# Nanobody edits against a Dyadobacter protein

The target is a carboxypeptidase-like regulatory domain-containing protein from Dyadobacter, possibly a single domain of it.

Target sequence: MHLLTIIHLQSCFLKQDRTTTVYGTITDQNGEPVDSILVTAQGSKHVKYEIFDEAFTDETGHYELVADVPRQAHSVNVVIPFSLNKNPKFGKHFKDYLVFKNEIRTLNCCNLDIGGKTRYDFQLIAK

Starting nanobody, numbered sequentially like the target: QVQLVESGGGLVQAGGSLRLSCAASGRTSDIVSMGWFRQAPGKERDIVAAINLKRDRTYYADSVKGRFTISRDNAKNTVYLQMNSLKPEDTAVYYCNALGQYDSNGQLYDSWGQGTQVTVSS

The two are predicted to dock like this:
């Protein structure tokens, strides 16, 4: 109870700040990597939406976002924006995606554990 | 709420260089990343380069890697695109914009300027 709980809390205590990491791979329906896809880490701070970090996927379809989540923020999600103008490769060729959280297919997309590190992979669905 | 003004385009011979500037004004405090986009005649707008203003992380499309450099001047809210070794294929209207930013209605901000024309002659 007490000592083991304290040891586990010490591990969490070493991550006092709210730095939140999400990473993964974006592929097409053939499992091939898809580069140049914009991915955002975003959330709400009371009634206001905010982008915390964003990046395009590289040649291997990889992305990593490191969000400094403010104390007042209630949630953080990873999102592939549906914007033809700001995410043109996605908007031009794809209409949807399947989501894998820590390598397991999920329909519950895409909340992040604030202060933690979560893997989200996406399989893009062609138009 | 944010106004973006591109400048620095022009006519240049293949192999030449240009430097584009993007001046941001208005409500700029929530901008995380800026991107340069281009649109050639008869084609859709494509991402060219982007810079994350908090971490200085950069992104380049494969077609411009090693030739183009994105940079910023925080004091002036200005982002630059240095374009070297220009090719006729780089001919396009170049636009800058924030990658992600929400307006007061909670919608992704999607307002674009007139851009700046770059023409590369062979």
């Amino acid at each position: 109870m007490h000592l083991l709980t304290i040891i586990h809390l010490q591990s969490c205590f070493l991550k006092q700040d709210r730095t939140t990491t999400v990473y993964g791979t974006i592929t097409d329906q053939n499992g091939e990597p898809v580069d140049s896809i914009l991915v955002t880490a975003q959330g709400s701070k009371h009634v206001k939406y905010e982008i915390f970090d964003e990046a395009f996927t590289d040649e291997t379809g990889h992305y990593e976002l490191v969000a400094d989540v403010p104390r007042q923020a209630h949630s953080v999600n990873v999102v592939i924006p549906f914007s033809l103008n700001k995410n043109p490769k996605f908007g031009k060729h794809f209409k949807d995606y399947l989501v894998f959280k820590n390598e397991i297919r999920t329909l519950n997309c895409c909340n992040l554990d604030i202060g933690g590190k979560t893997r989200y992979d996406f399989q893009l669905i062609a138009k | 709420q944010v106004q973006l003004v591109e400048s620095g385009g022009g006519l240049v011979q293949a192999g030449g260089s240009l430097r584009l500037s993007c001046a941001a004004s208005g409500r700029t405090s929530d901008i995380v990343s800026m991107g340069w986009f281009r649109q050639a005649p008869g084609k859709e707008r494509d991402i060219v380069a982007a810079i994350n203003l908090k971490r200085d992380r950069t992104y380049y499309a494969d077609s411009v890697k090693g030739r183009f450099t994105i940079s910023r001047d925080n004091a002036k809210n200005t982002v630059y695109l240095q374009m070297n070794s220009l090719k006729p294929e780089d001919t396009a209207v170049y636009y800058c914009n924030a990658l992600g930013q929400y307006d007061s209605n909670g919608q992704l901000y999607d307002s674009w300027g007139q851009g700046t024309q770059v023409t590369v002659s062979s």

All structures and outcomes described here come from computation, and none has been measured in an experiment.

## CDR1 and CDR3 around the target's Tyr49 to Glu54

Trial 1 changes the binder's Gln107 to Gly and scores far below the starting design, which remains the incumbent. This CDR3 glutamine has no consistent contact with the target, yet the variant cannot be placed with confidence. The contacts do not explain the loss, although glycine may make the loop too flexible.

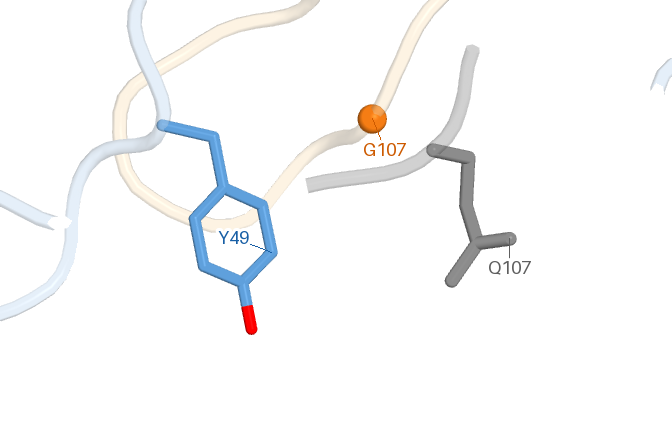
Gln107 to Gly near the target's Tyr49, with the old side chain in gray, the new one in orange and target residues in blue. These views use one predicted model apiece and draw its polar contacts as dashes; the text follows the consensus of the predictions, so the two can differ.

In trial 2, Val32 to Ile in CDR1 is computed to be unfavorable. The valine rests against the target's Ile51 and Glu54, whereas the isoleucine variant has no reliable binding geometry. The site may lack room for one more carbon.

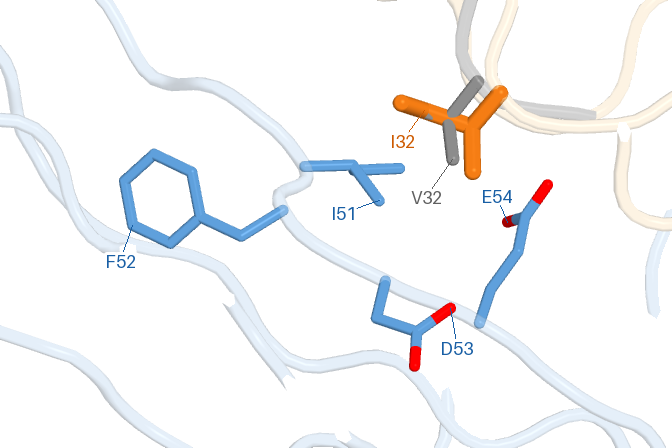
Val32 to Ile, with target residues Ile51, Phe52, Asp53 and Glu54.

Trial 3, Gln101 to Asn in CDR3, also scores below the incumbent. Glutamine only grazes the target's Ile51, and the shorter amide leaves the modelled complex uncertain. So faint a contact offers little explanation.

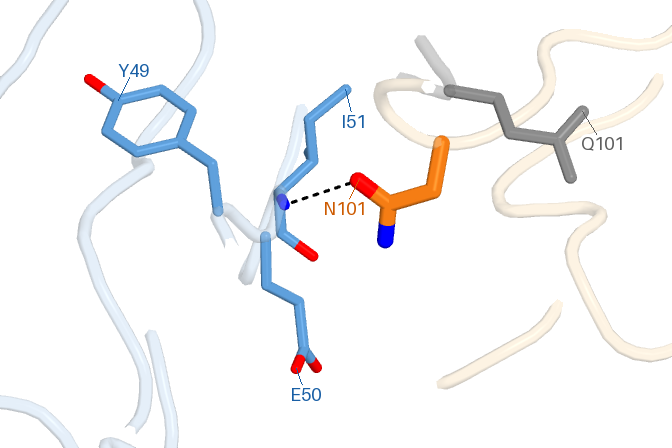
Gln101 to Asn, with target residues Tyr49, Glu50 and Ile51.

Gly100 to Ser, in trial 4, is computed to be strongly unfavorable. This CDR3 glycine forms a backbone hydrogen bond with the target's Glu54, and with serine no dependable arrangement emerges. A side chain here may crowd the target or disfavor a backbone shape that glycine adopts easily.

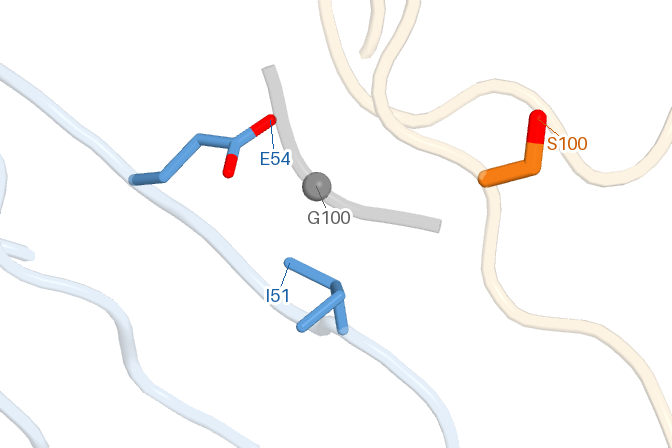
Gly100 to Ser, overlaid on the earlier design's pose, with target residues Ile51 and Glu54.

Trial 5 makes the edit Gly100 to Ala and likewise scores far below the incumbent. Again the complex is poorly defined. Alanine adds only a methyl group, which suggests that the difficulty lies in having any side chain beside Glu54, whatever its polarity.

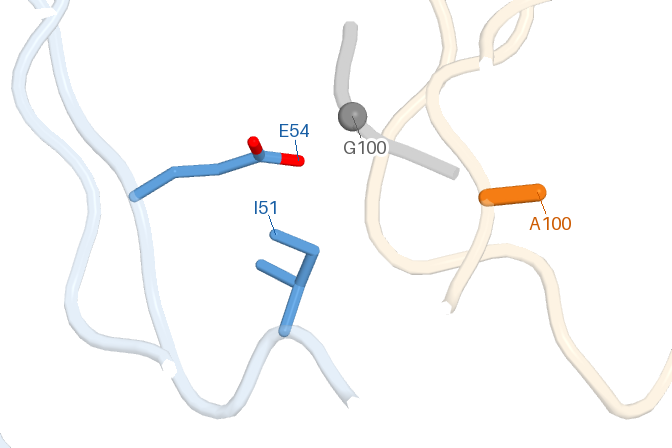
Gly100 to Ala, overlaid on the earlier design's pose, with target residues Ile51 and Glu54.

With Tyr102 to Met in CDR3, trial 6 scores about level with the incumbent and is not carried forward. Tyrosine lies against the target's Gln42, Tyr49 and Ile51 and hydrogen bonds to Gln42. Methionine keeps only the packing against Tyr49 and Ile51, and elsewhere the binder's Arg55 loses its salt bridge to the target's Asp53. Nonpolar coverage of Tyr49 and Ile51 therefore appears to matter more than the bond to Gln42.

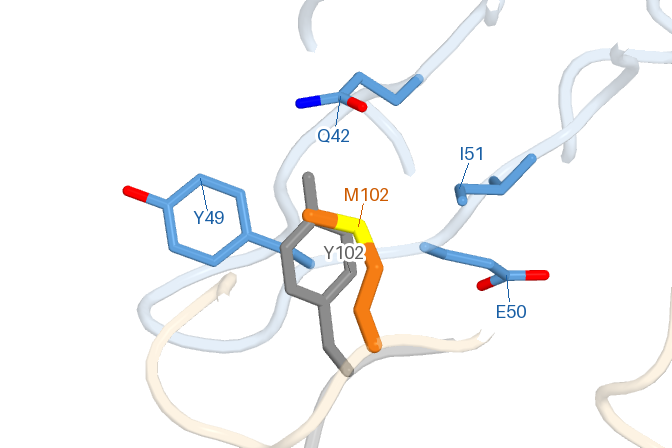
Tyr102 to Met, with target residues Gln42, Tyr49, Glu50 and Ile51.

In trial 7, Tyr102 to Asn is computed to be highly unfavorable. The variant has no trustworthy placement on the target. Asparagine is short and polar, so it probably cannot cover the patch that both tyrosine and methionine reach.

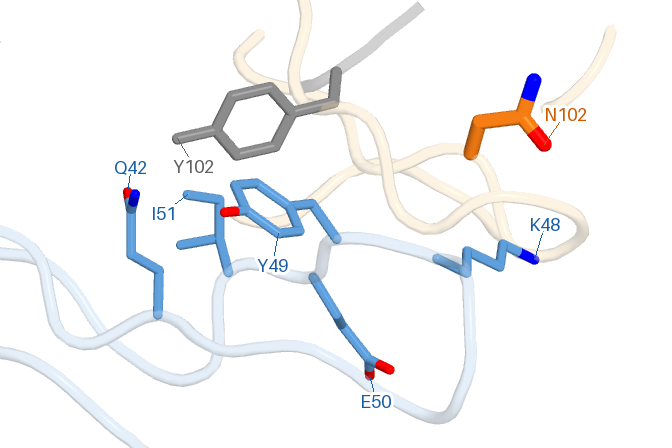
Tyr102 to Asn, overlaid on the earlier design's pose, with target residues Gln42, Lys48, Tyr49, Glu50 and Ile51.

## CDR3 along the target's Lys86 loop

Trial 8 changes Ala98 to Leu, scores above the starting design and becomes the incumbent. Both residues meet the target only through a backbone hydrogen bond to Lys86. Elsewhere, the binder's Asn97 gains packing against Lys86, its Arg57 against Ala55, and its Asn52 gains a hydrogen bond to the Glu54 backbone. The binder's Val32 loses contact with Ile51, and its Arg55 loses the salt bridge to Asp53. The benefit seems indirect, perhaps because leucine fills space within the nanobody and settles its loops.

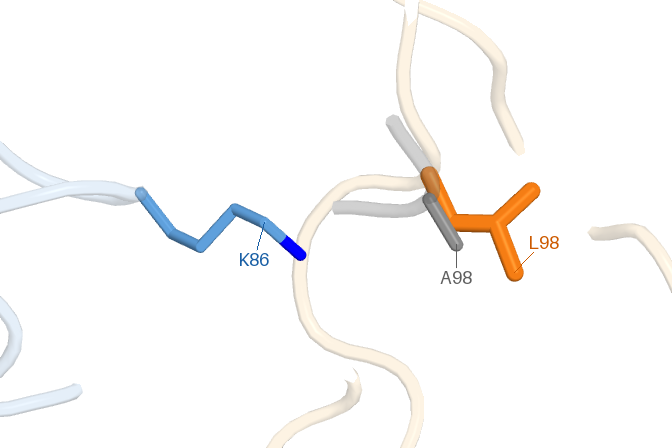
Ala98 to Leu, with the target's Lys86.

Leu108 to Ile, in trial 9, is computed to be favorable and is kept alongside Leu98. Leucine just brushes the target's Ser83, while isoleucine lightly touches Pro81, Ser83 and Lys86. The binder's Asp110 also picks up packing against the target's Asn85. The branch close to the backbone may steady CDR3 against this loop, although such light contacts are weak evidence for a mechanism.

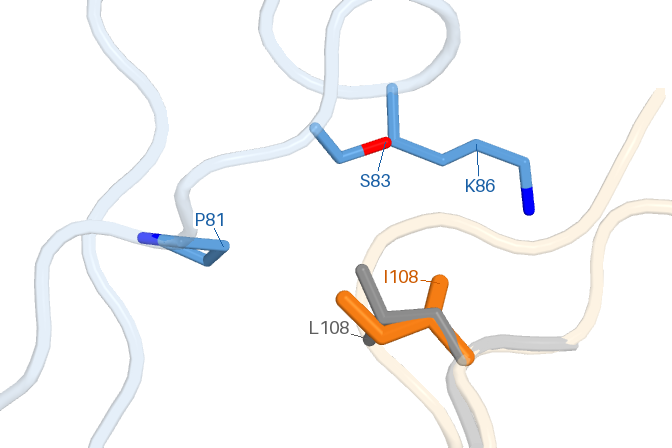
Leu108 to Ile, with target residues Pro81, Ser83 and Lys86.

Trial 10, Asn97 to Tyr, scores far below the incumbent. Asparagine sits against the target's Lys86, whereas tyrosine makes only glancing contact with Leu38, Phe56, Asn85 and Lys86. The binder's Leu98 and Leu99 both lose backbone hydrogen bonds to Lys86, and Leu99 no longer packs against the target's Phe56. New contacts from the binder's Val32 and Gln101 around the target's Glu50 and Ile51 do not compensate. The bulky ring probably pushes the base of CDR3 away from the lysine.

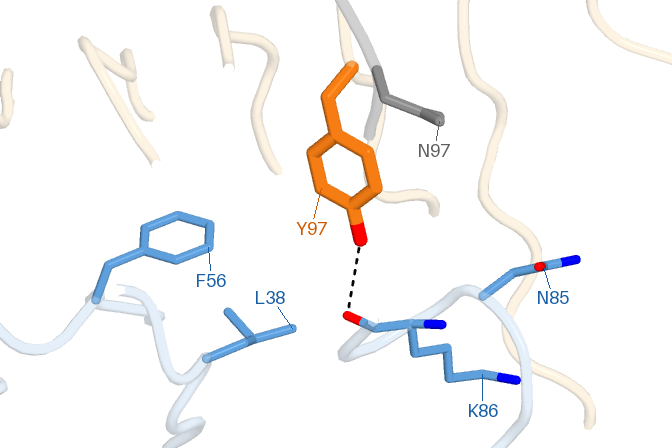
Asn97 to Tyr, with the earlier binder overlaid on the new pose and target residues Leu38, Phe56, Asn85 and Lys86.

## CDR2 over the target's Ser36 and Phe56

In trial 11, Tyr59 to Phe scores above the incumbent and replaces it, carrying Leu98 and Ile108 along. The edit removes a hydrogen bond to the target's Ser36 but preserves packing against Ser36 and Phe56. The ring is apparently the useful part. A hydroxyl must shed water to enter an interface, and its bond here may not repay that cost.

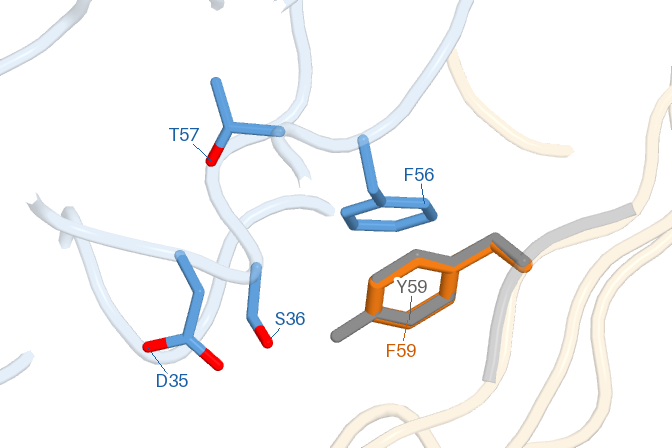
Tyr59 to Phe, with target residues Asp35, Ser36, Phe56 and Thr57.

## CDR1 and CDR3 near the target's Glu54 and Lys86

Trial 12 introduces Gly100 to Pro, which is computed to be strongly unfavorable. Proline packs against the target's Leu38, Pro81 and Lys86, but the backbone hydrogen bond to Glu54 disappears, consistent with proline having no amide hydrogen to donate. The binder's Leu99 also loses its backbone bond to Lys86, and its Gln101 leaves the target's Ile51. The added packing seems a poor exchange for the close backbone fit that glycine allows.

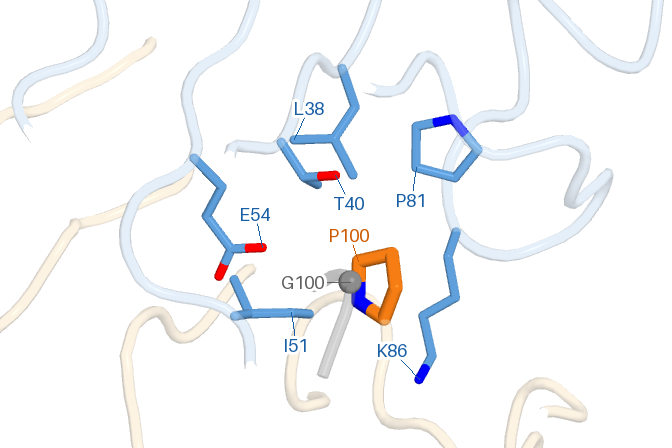
Gly100 to Pro, with target residues Leu38, Thr40, Ile51, Glu54, Pro81 and Lys86.

Ser33 to Lys in CDR1 puts trial 13 far below the incumbent. Serine nestles against the target's Glu54 and hydrogen bonds to it, while the lysine variant yields no convincing complex. A positive charge might seem suited to a glutamate, but lysine is probably too long for such close quarters.

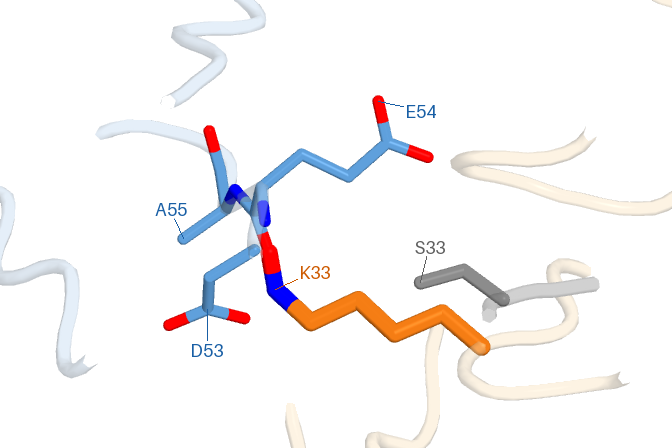
Ser33 to Lys, with target residues Asp53, Glu54 and Ala55.

In trial 14, Leu98 to Tyr is computed to be markedly unfavorable. The backbone hydrogen bond to the target's Lys86 survives, and the binder's Ser33 gains one to Glu54. However, the binder's Gln101 and Tyr102 lose their packing against Ile51 and Gln42, respectively, and its framework Asp46 loses a salt bridge to the target's Lys92. Taken with alanine and leucine, this suggests a space that suits a medium aliphatic side chain but is distorted by a large ring.

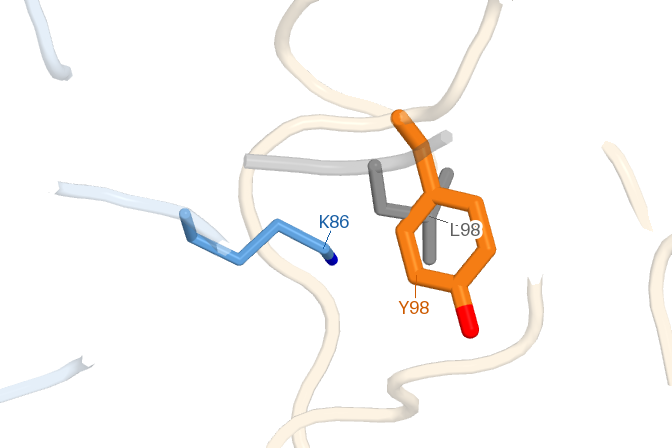
Leu98 to Tyr, with the target's Lys86.

Trial 15, Gly100 to Lys, scores far below the incumbent. Lysine hydrogen bonds to the target's Gln42 and lies against Ile51 and Pro81, and the binder's Ile47 gains contact with the target's Pro88. In exchange, the backbone bond to Glu54 is lost, as are the binder's Asn97 packing and Leu99 backbone bond with Lys86, and its Gln101 contact with Ile51. Small, cyclic and long replacements all fare badly, which points to a need for glycine itself.

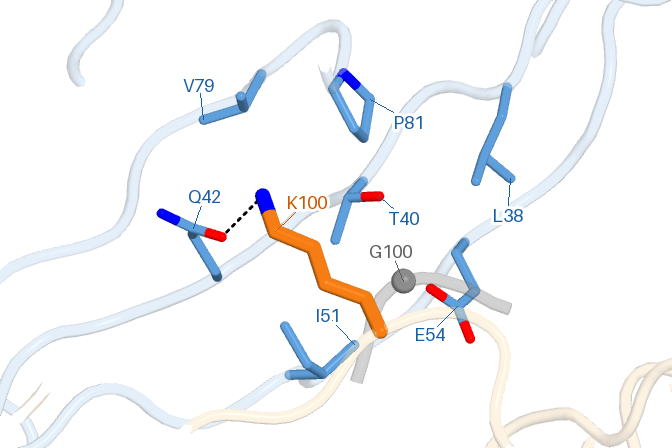
Gly100 to Lys, with target residues including Gln42, Ile51, Glu54 and Pro81.

## CDR2 across the target's strands

For trial 16, Phe59 to Gln is computed to be unfavorable. Glutamine gives up the contact with the target's Ser36, packs against Ala55 and Phe56, and hydrogen bonds to the Phe56 backbone. The salt bridge from the binder's Asp46 to the target's Lys92 is also lost. As with tyrosine, a hydrogen bond from this position brings no advantage, and a nonpolar ring appears the better match for Phe56.

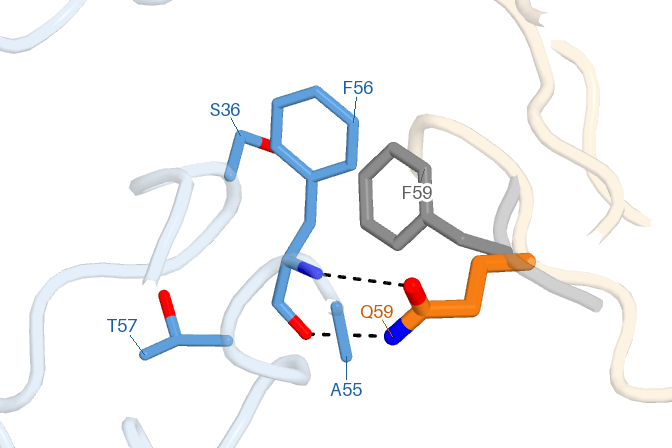
Phe59 to Gln, with target residues Ser36, Ala55, Phe56 and Thr57.

Trial 17 changes Arg55 to Phe and scores below the incumbent. Arginine packs against the target's Val66, hydrogen bonds to its backbone and forms a salt bridge with Asp68. Phenylalanine offers only packing, against Asp53 and Val66. The binder's Lys54 takes over a salt bridge to Asp68, but this does not make up the difference, probably because an uncharged ring is a poor partner for this acidic patch.

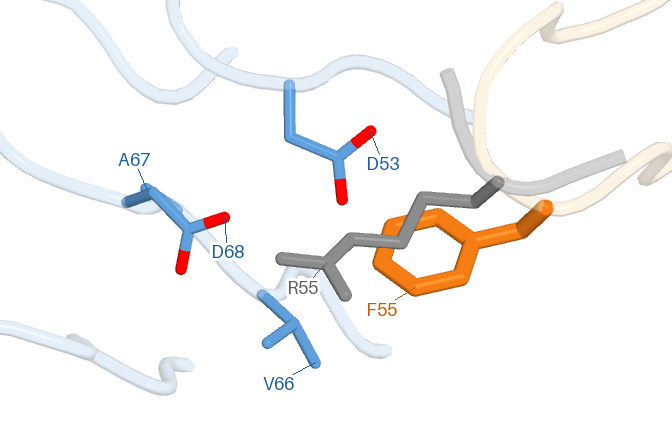
Arg55 to Phe, with target residues Asp53, Val66, Ala67 and Asp68.

## The interface as a whole

The best design overall is that of trial 11, which combines Ala98 to Leu, Leu108 to Ile and Tyr59 to Phe. It scores far above the starting design, and its interface is predicted with confidence.

Final sequence: QVQLVESGGGLVQAGGSLRLSCAASGRTSDIVSMGWFRQAPGKERDIVAAINLKRDRTFYADSVKGRFTISRDNAKNTVYLQMNSLKPEDTAVYYCNLLGQYDSNGQIYDSWGQGTQVTVSS

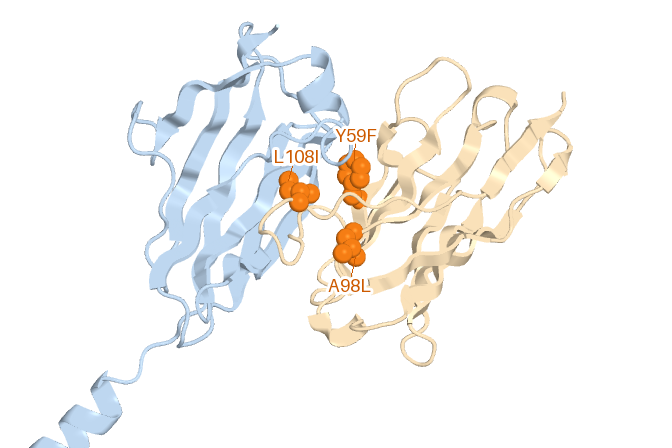
The final complex, with the target in pale blue, the binder in pale orange and the side chains that differ from the start as orange spheres.

The predictions favor a binder whose CDR3 backbone lies close to the target's Glu54 and Lys86. Glu54 takes hydrogen bonds from the binder's Gly100 backbone and small Ser33, with Val32 alongside. Lys86 bonds to the backbone at binder positions 98, 99 and 109, next to a compact Asn97. Leucine at 98 and isoleucine at 108 appear to support this arrangement with little direct side-chain contact.

Around this core, the predictions favor nonpolar cover for the target's hydrophobic residues: Phe59 against Phe56, joined by the unvaried Ile47, Ala50 and Leu99, and tyrosine or methionine at 102 against Tyr49 and Ile51. The target's acidic Asp68 and Asp53 pair with the binder's Arg55 and Arg57, although only Arg55 is tested.

The edits to avoid, by these predictions, are replacement of the binder's Gly100, larger residues at 32 and 33, tyrosine at 97 or 98, a polar amide at 59 or 102, and a neutral ring at 55. The binder's Gln101 and Gln107 are also best retained, even though they make little contact with the target.